The binder covers a stretch of beta strands on the Co2+/Mg2+ efflux protein ApaG from Alteromonadaceae, along with neighbouring loop residues. It is an antibody Fv, numbered sequentially along each chain. All structures and binding changes here are computed from predicted interfaces, and none is measured.

Target sequence: MQTTSDIVIEVNTQFIGQHTGDNVIRYAFTYHITMTNIGLEPLQLRNRYWLITDGNGDTQEVSGAGVVGEEPVIAPDESFEYRSGAVLDTPVGTMQGHYEFEFKDGTLFKAPINVFSLAVANALN

Starting design, the first lead: VH: DVQLQESGPGLVKPSQSLSLTCTVTGYSITSGHSWNWIRQFPGNELEWMGYIKYDGGTNYNPSLKSRISITRDTSKNQFFLQLNPVTTEDTATYYCARGDDYLLDFDYWGQGTLVTVSA VL: DIKMTQSPSLMSASPGEKVTMTCSASSSIQNIYWYQQKPRSSPKPWIYLTILLASGVPARFSGSGSGTSYSLTISSMEAEDAATYYCQQTNNSPFTFGAGTKLEIK

Computed backbone of the complex, before any changes:
Amino acid sequence: MQTTSDIVIEVNTQFIGQHTGDNVIRYAFTYHITMTNIGLEPLQLRNRYWLITDGNGDTQEVSGAGVVGEEPVIAPDESFEYRSGAVLDTPVGTMQGHYEFEFKDGTLFKAPINVFSLAVANALN
Amino acid sequence: DVQLQESGPGLVKPSQSLSLTCTVTGYSITSGHSWNWIRQFPGNELEWMGYIKYDGGTNYNPSLKSRISITRDTSKNQFFLQLNPVTTEDTATYYCARGDDYLLDFDYWGQGTLVTVSA
Amino acid sequence: DIKMTQSPSLMSASPGEKVTMTCSASSSIQNIYWYQQKPRSSPKPWIYLTILLASGVPARFSGSGSGTSYSLTISSMEAEDAATYYCQQTNNSPFTFGAGTKLEIK
Repeated sequence: MQTTSDIVIEVNTQFIGQHTGDNVIRYAFTYHITMTNIGLEPLQLRNRYWLITDGNGDTQEVSGAGVVGEEPVIAPDESFEYRSGAVLDTPVGTMQGHYEFEFKDGTLFKAPINVFSLAVANALN
Repeated sequence: DVQLQESGPGLVKPSQSLSLTCTVTGYSITSGHSWNWIRQFPGNELEWMGYIKYDGGTNYNPSLKSRISITRDTSKNQFFLQLNPVTTEDTATYYCARGDDYLLDFDYWGQGTLVTVSA
Repeated sequence: DIKMTQSPSLMSASPGEKVTMTCSASSSIQNIYWYQQKPRSSPKPWIYLTILLASGVPARFSGSGSGTSYSLTISSMEAEDAATYYCQQTNNSPFTFGAGTKLEIK
């Protein structure tokens, strides 16, 4: 395990709809994150960072405190789940980034989120 | 279908406590979602006050944190607002609303109840 | 707190006109939500996740934007569209609303 492996991050995505406005089609997805603390100490989620890349290579960056309005404390062997949404200008794209967690003593570390895809089920098969 | 309805006194005196009830039908408040209080002032400004989640966890607007309490009675499928003490600036229409505990948009709202804080 | 600024505060449109109203966030947010409110009624969900129409919302409505700049558009105004529209962010607590755009039929 690498130095940031106290949190296991699982991701599931779903295409939920599209809309045409101003002669442009946009695509909405949800992503469901499960964060599991496999370490020995409680960890508090403090910040998130996302890099969102669409099928044209255009990027959007998102950062902020916590997730879904919360900065949860995740105890050893416990999980926190949340779901959020992303909108792309293309039917396929990717997300990647990191969370920043805080130990009880105030030490911070970044938990990377491996790149994952957002895709309409039958896009360009 | 999910329905929310606010109830409680429409008149409260300054320095007293405001207590409201939201009664939920068509969905158990322990099955999911966040259960929110939102108020609308006489000038139409909306303010999110806070929620209680399906698991009992709460989150409050920092502007209210010393005065607000949101609780629930799961056997009656109800959740409650307490705001103490109140001033005339707390005069507003109070709504309860269900939030998506993932997307956090407010998909069902009660009809609202006007609370006037006056001597 | 993330401040949501709606513009204009009041507008009117004739039937058939294209209507666009805007909502600006004081810092970058991921998505915006829109609510429609008519007099003596509670707000109704209208647009969620920036672009998706809530159940029962007519197809003439659309949402767009990213970062700090978002809009709601009506492709062709109808009398029933006269209402106040509020935007909202849920990127950070506290969740905040714009002051509203009141849309009147001419």

## Light-chain position 52

Is predicted binding better after light-chain L52N, in CDR-L2? No, it is far worse. Light-chain Leu52 rests against target Ile16, Gly17 and Ala28, whereas the asparagine variant has no reliable docked structure. A polar amide probably suits this nonpolar patch poorly.

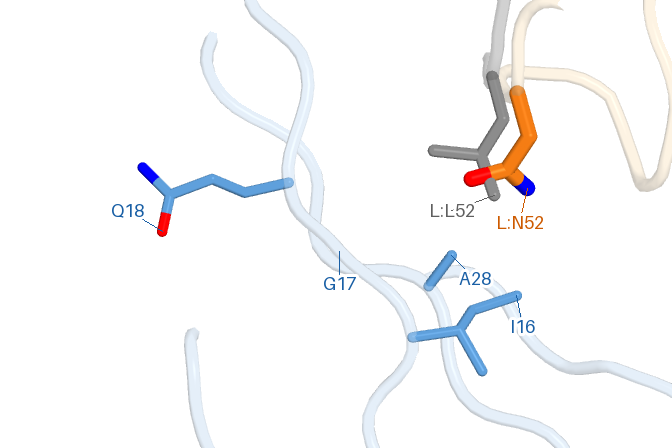
Light-chain L52N beside target Ile16, Gly17, Gln18 and Ala28, with the old side chain gray, the new one orange and target residues blue. Dashes in these pictures mark polar contacts in a single prediction; only those that persist from model to model count as bonds in the text.

## Three loops at once

True or false: the variant with heavy-chain L104I and light-chain N31S and L52V is predicted to bind about as well as the current lead? False; it comes out worse. In heavy-chain CDR-H3, Ile104 only grazes target Val68, which leucine lies against. In light-chain CDR-L1, Ser31 loses asparagine's hydrogen bond to the target's Gly85 backbone, and the shorter light-chain Val52 hardly reaches target Ile16 and Ala28. Any of these losses could matter.

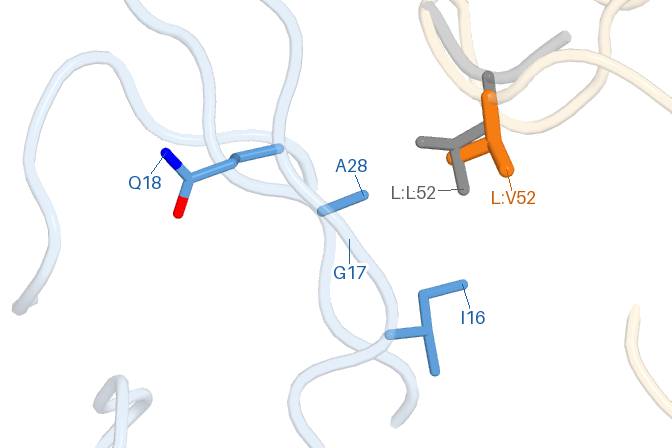
Light-chain L52V with target Ile16, Gly17, Gln18 and Ala28.

## Light-chain position 30

Would light-chain Q30T, in CDR-L1, make a stronger or a weaker predicted binder? Much weaker, it seems. Threonine keeps glutamine's contact with target Val62 and its hydrogen bond to the Gly85 backbone, but loses the bond to target Tyr31, probably for lack of reach. Other contacts shift too, and light-chain Asn91 stops bonding to target Arg48.

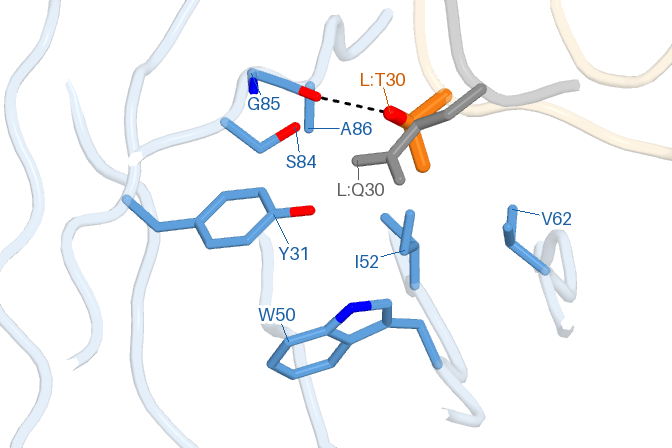
Light-chain Q30T among target residues including Tyr31, Val62 and Gly85.

## Heavy-chain positions 59 and 104

Does predicted binding improve with heavy-chain N59D and L104K? No, it gets worse. In CDR-H2, heavy-chain Asn59 hydrogen-bonds to the target's Gly69 backbone, while aspartate, lacking an amide donor, makes only faint contact. Heavy-chain Lys104 trades leucine's contact with target Val68 for a salt bridge to target Glu70, but heavy-chain Tyr51 loses its hydrogen bond to that glutamate. The added bridge apparently fails to cover the losses.

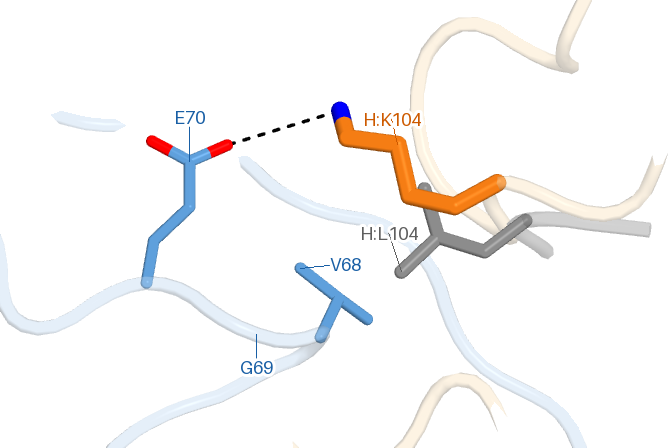
Heavy-chain L104K beside target Val68, Gly69 and Glu70.

## Light-chain position 95

Is it true that light-chain F95I, in CDR-L3, leaves predicted binding about the same? No; this variant is worse. Light-chain Phe95 lies against target Gly69, and isoleucine holds no lasting contact. Light-chain Leu49 also leaves target Gly85. Glycine exposes its backbone, which a broad ring may cover better than a branched side chain can.

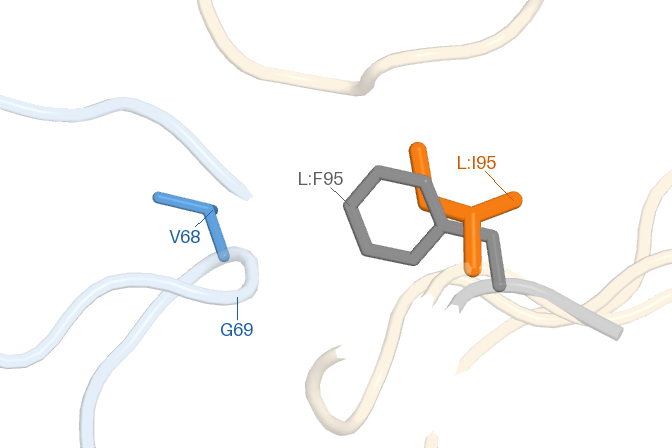
Light-chain I95 replacing phenylalanine (F95I) near target Val68 and Gly69.

## Light-chain position 29

Is the light-chain I29L variant, altered in CDR-L1, expected to bind more strongly or more weakly? More strongly, and it becomes the current lead. Light-chain Ile29 only brushes target Gln60, whereas Leu29 hydrogen-bonds to it through its own backbone. Since the side chain does not make this bond, moving its branch point may let the loop settle more favorably.

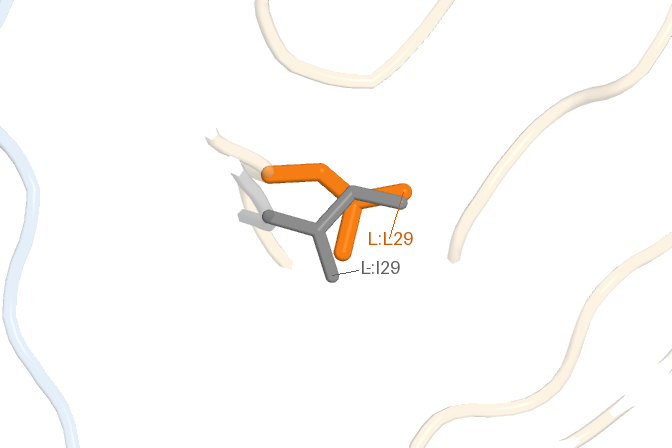
Light-chain I29L, with no target residue close enough to be drawn.

## Light-chain positions 91 and 95

Is binding predicted to be better after light-chain N91D and F95Q, both in CDR-L3? No, it is worse. Light-chain Asp91 keeps a backbone hydrogen bond to target Arg48 and adds one to the Val68 backbone, while light-chain Asn92 also bonds to Arg48. However, light-chain Gln95 loses the ring's contact with target Gly69, and heavy-chain Lys53 loses its salt bridge to target Glu70. These losses may outweigh the extra bonds.

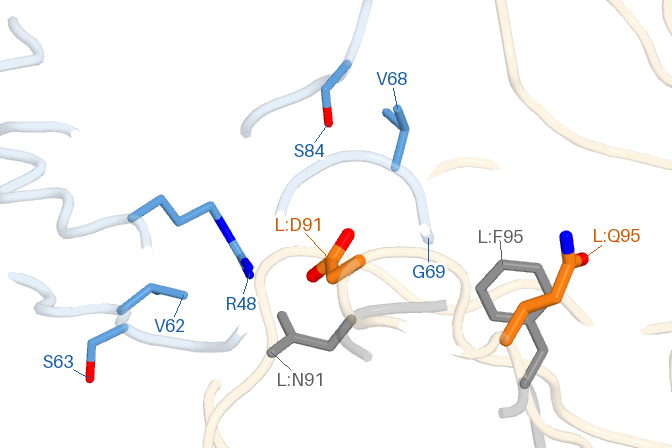
Light-chain N91D and F95Q with target residues including Arg48, Val68 and Gly69.

## CDR-H3 and CDR-L2

True or false: the variant with heavy-chain Y102W and light-chain L49K matches the current lead in predicted binding? False; it is far worse. In the lead, heavy-chain Tyr102 meets target Thr30 and Arg83, and light-chain Leu49 meets target Ile16 and Gly85. The variant cannot be docked with confidence, so contacts offer no explanation. A bulkier ring or a charge on a nonpolar patch could be responsible.

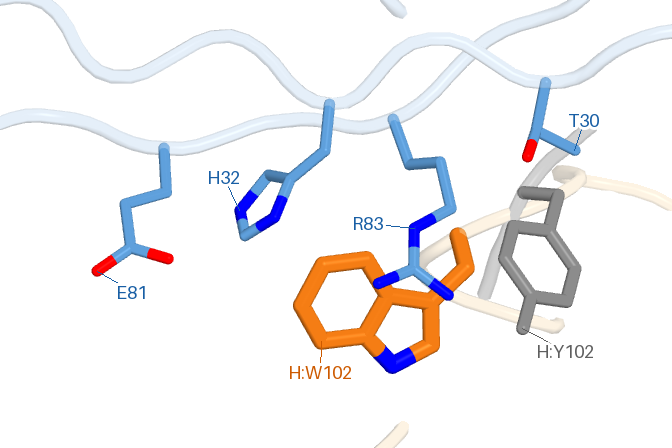
Heavy-chain Y102W beside target Thr30, His32, Glu81 and Arg83.

## Three ring side chains

Would heavy-chain D101H with light-chain L52F and F95Y strengthen or weaken predicted binding? Weaken it greatly, it seems. In CDR-H3, heavy-chain His101 loses aspartate's marginal contact with target Arg83. Light-chain Phe52 leaves target Ile16 and spreads toward Gln18 and His19, while light-chain Tyr95 keeps target Gly69 and adds a hydrogen bond to the Val68 backbone.

Elsewhere, the salt bridge from light-chain framework Lys18 to target Asp22 disappears, as do contacts from heavy-chain Leu104 and light-chain Leu49. Larger side chains may disturb the fit, though no single replacement can be blamed.

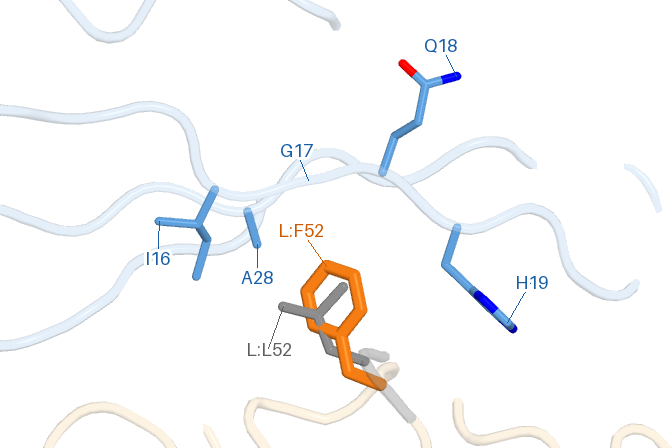
Light-chain L52F against target Ile16, Gly17, Gln18, His19 and Ala28.

## Heavy-chain 101 and light-chain 31

Is predicted binding better after heavy-chain D101S and light-chain N31F? Yes, and the current lead now takes on both. Heavy-chain Ser101 has no stable target contact, and light-chain Phe31 replaces a hydrogen bond to target Gly85 with packing against it. Light-chain Asn92 gains a bond to target Arg48, while heavy-chain Leu104 leaves target Val68 and light-chain Leu49 leaves Gly85. A ring over exposed backbone plausibly helps, but the two replacements share the credit.

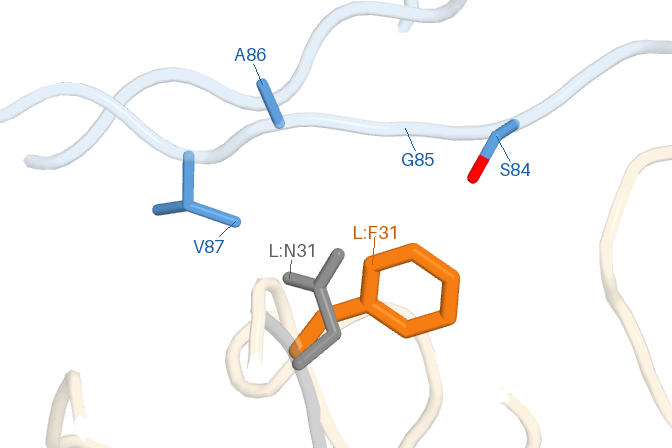
Light-chain N31F beside target Ser84, Gly85, Ala86 and Val87.

## Light-chain position 31

True or false: light-chain F31Q leaves predicted binding about level with the current lead? False; the variant is worse. Both side chains touch target Gly85, so contacts alone do not explain the difference. A flat, nonpolar ring may cover the strand better than a flexible amide.

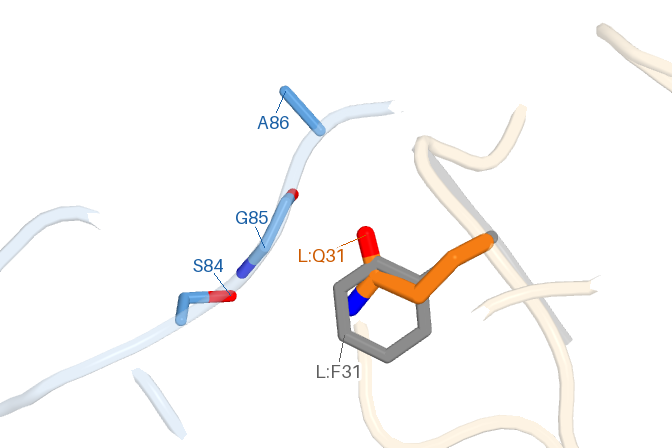
Light-chain F31Q near target Ser84, Gly85 and Ala86.

## Three positions in CDR-L2

Would light-chain L49N, I51N and L52E give a stronger or a weaker predicted binder? A far weaker one. In the current lead, light-chain Leu49 and Leu52 share target Ile16 and Ala28, while light-chain Ile51 spans target His19, Arg26, Tyr27, Ala28 and Val87. With all three made polar, no dependable binding arrangement emerges. As with L52N, this suggests the patch needs nonpolar cover.

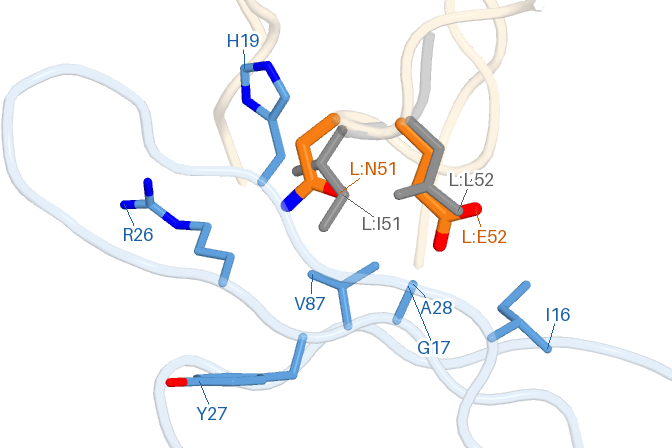
Light-chain I51N and L52E laid onto the earlier design's pose, with target residues including Ile16, His19, Ala28 and Val87.

## Heavy-chain position 103

Does heavy-chain L103S, in CDR-H3, improve predicted binding? No, it worsens it. Heavy-chain Leu103 sits against target Thr30 and Ser84, whereas serine just skims target Arg83. The small polar side chain probably leaves that space unfilled.

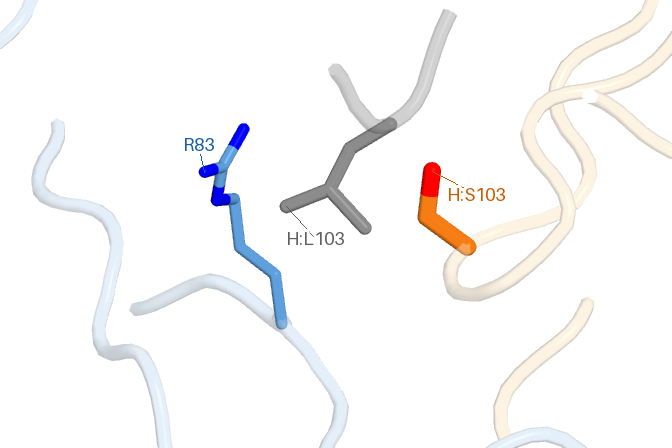
Heavy-chain L103S near target Arg83, with the old binder laid onto the new pose.

## Three positions in CDR-L3

True or false: the variant with light-chain T90V, N92D and S93N is predicted to bind about as well as the current lead? False; it does better and takes over as lead. Light-chain Asp92 turns a hydrogen bond with target Arg48 into a salt bridge. Light-chain Asn93 keeps serine's contact with target Gly69, and light-chain Val90 loses threonine's slight touch on target Val68. The charge pairing is the likeliest cause, although it is not tested alone.

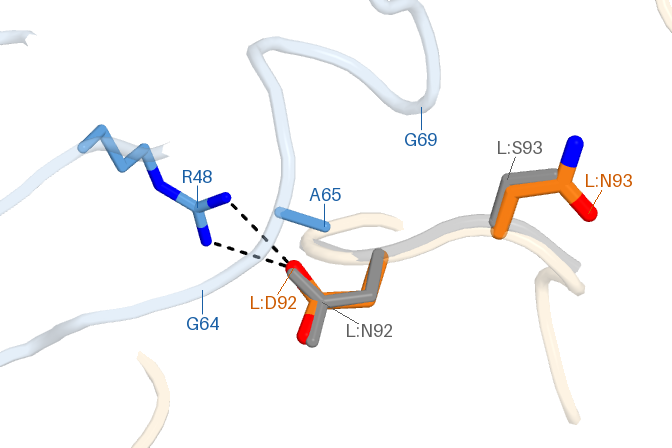
Light-chain N92D and S93N with target Arg48, Gly64, Ala65 and Gly69.

## What this target wants

The best design carries heavy-chain D101S and light-chain I29L, N31F, T90V, N92D and S93N. It is predicted to bind far better than the starting design, with a confidently modelled interface.

Final design: VH: DVQLQESGPGLVKPSQSLSLTCTVTGYSITSGHSWNWIRQFPGNELEWMGYIKYDGGTNYNPSLKSRISITRDTSKNQFFLQLNPVTTEDTATYYCARGDSYLLDFDYWGQGTLVTVSA VL: DIKMTQSPSLMSASPGEKVTMTCSASSSLQFIYWYQQKPRSSPKPWIYLTILLASGVPARFSGSGSGTSYSLTISSMEAEDAATYYCQQVNDNPFTFGAGTKLEIK

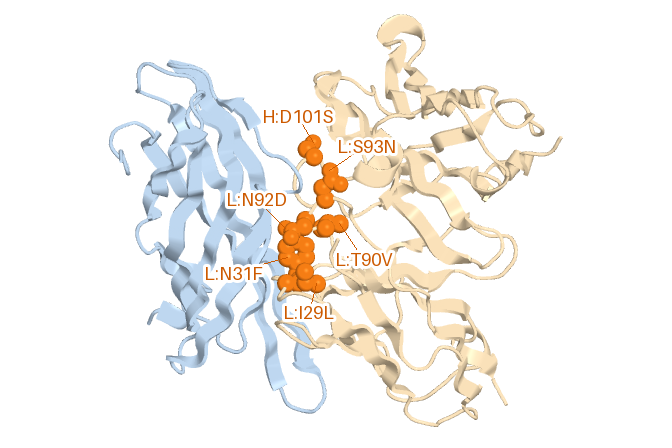
The whole final complex, with the target pale blue, the binder pale orange and side chains that differ from the start as orange spheres.

The predictions favor aliphatic side chains at light-chain 49, 51 and 52, covering the target around Ile16 and Ala28, and leucine at heavy-chain 103 against target Ser84. They favor phenylalanine at light-chain 31 and 95, over target Gly85 and Gly69, with leucine at light-chain 29 apparently shaping its loop.

The favored polar contacts are light-chain Gln30 reaching target Tyr31 and, probably, light-chain Asp92 pairing with target Arg48. The best design also keeps heavy-chain Tyr51 and Lys53 on target Glu70, heavy-chain Asn59 on the Gly69 backbone, and heavy-chain Tyr102 against target Tyr82 and Arg83.

The predictions argue against making the CDR-L2 patch polar, shortening light-chain Gln30 or heavy-chain Leu103, removing either phenylalanine ring, or gaining new bonds at the cost of existing ones to target Glu70.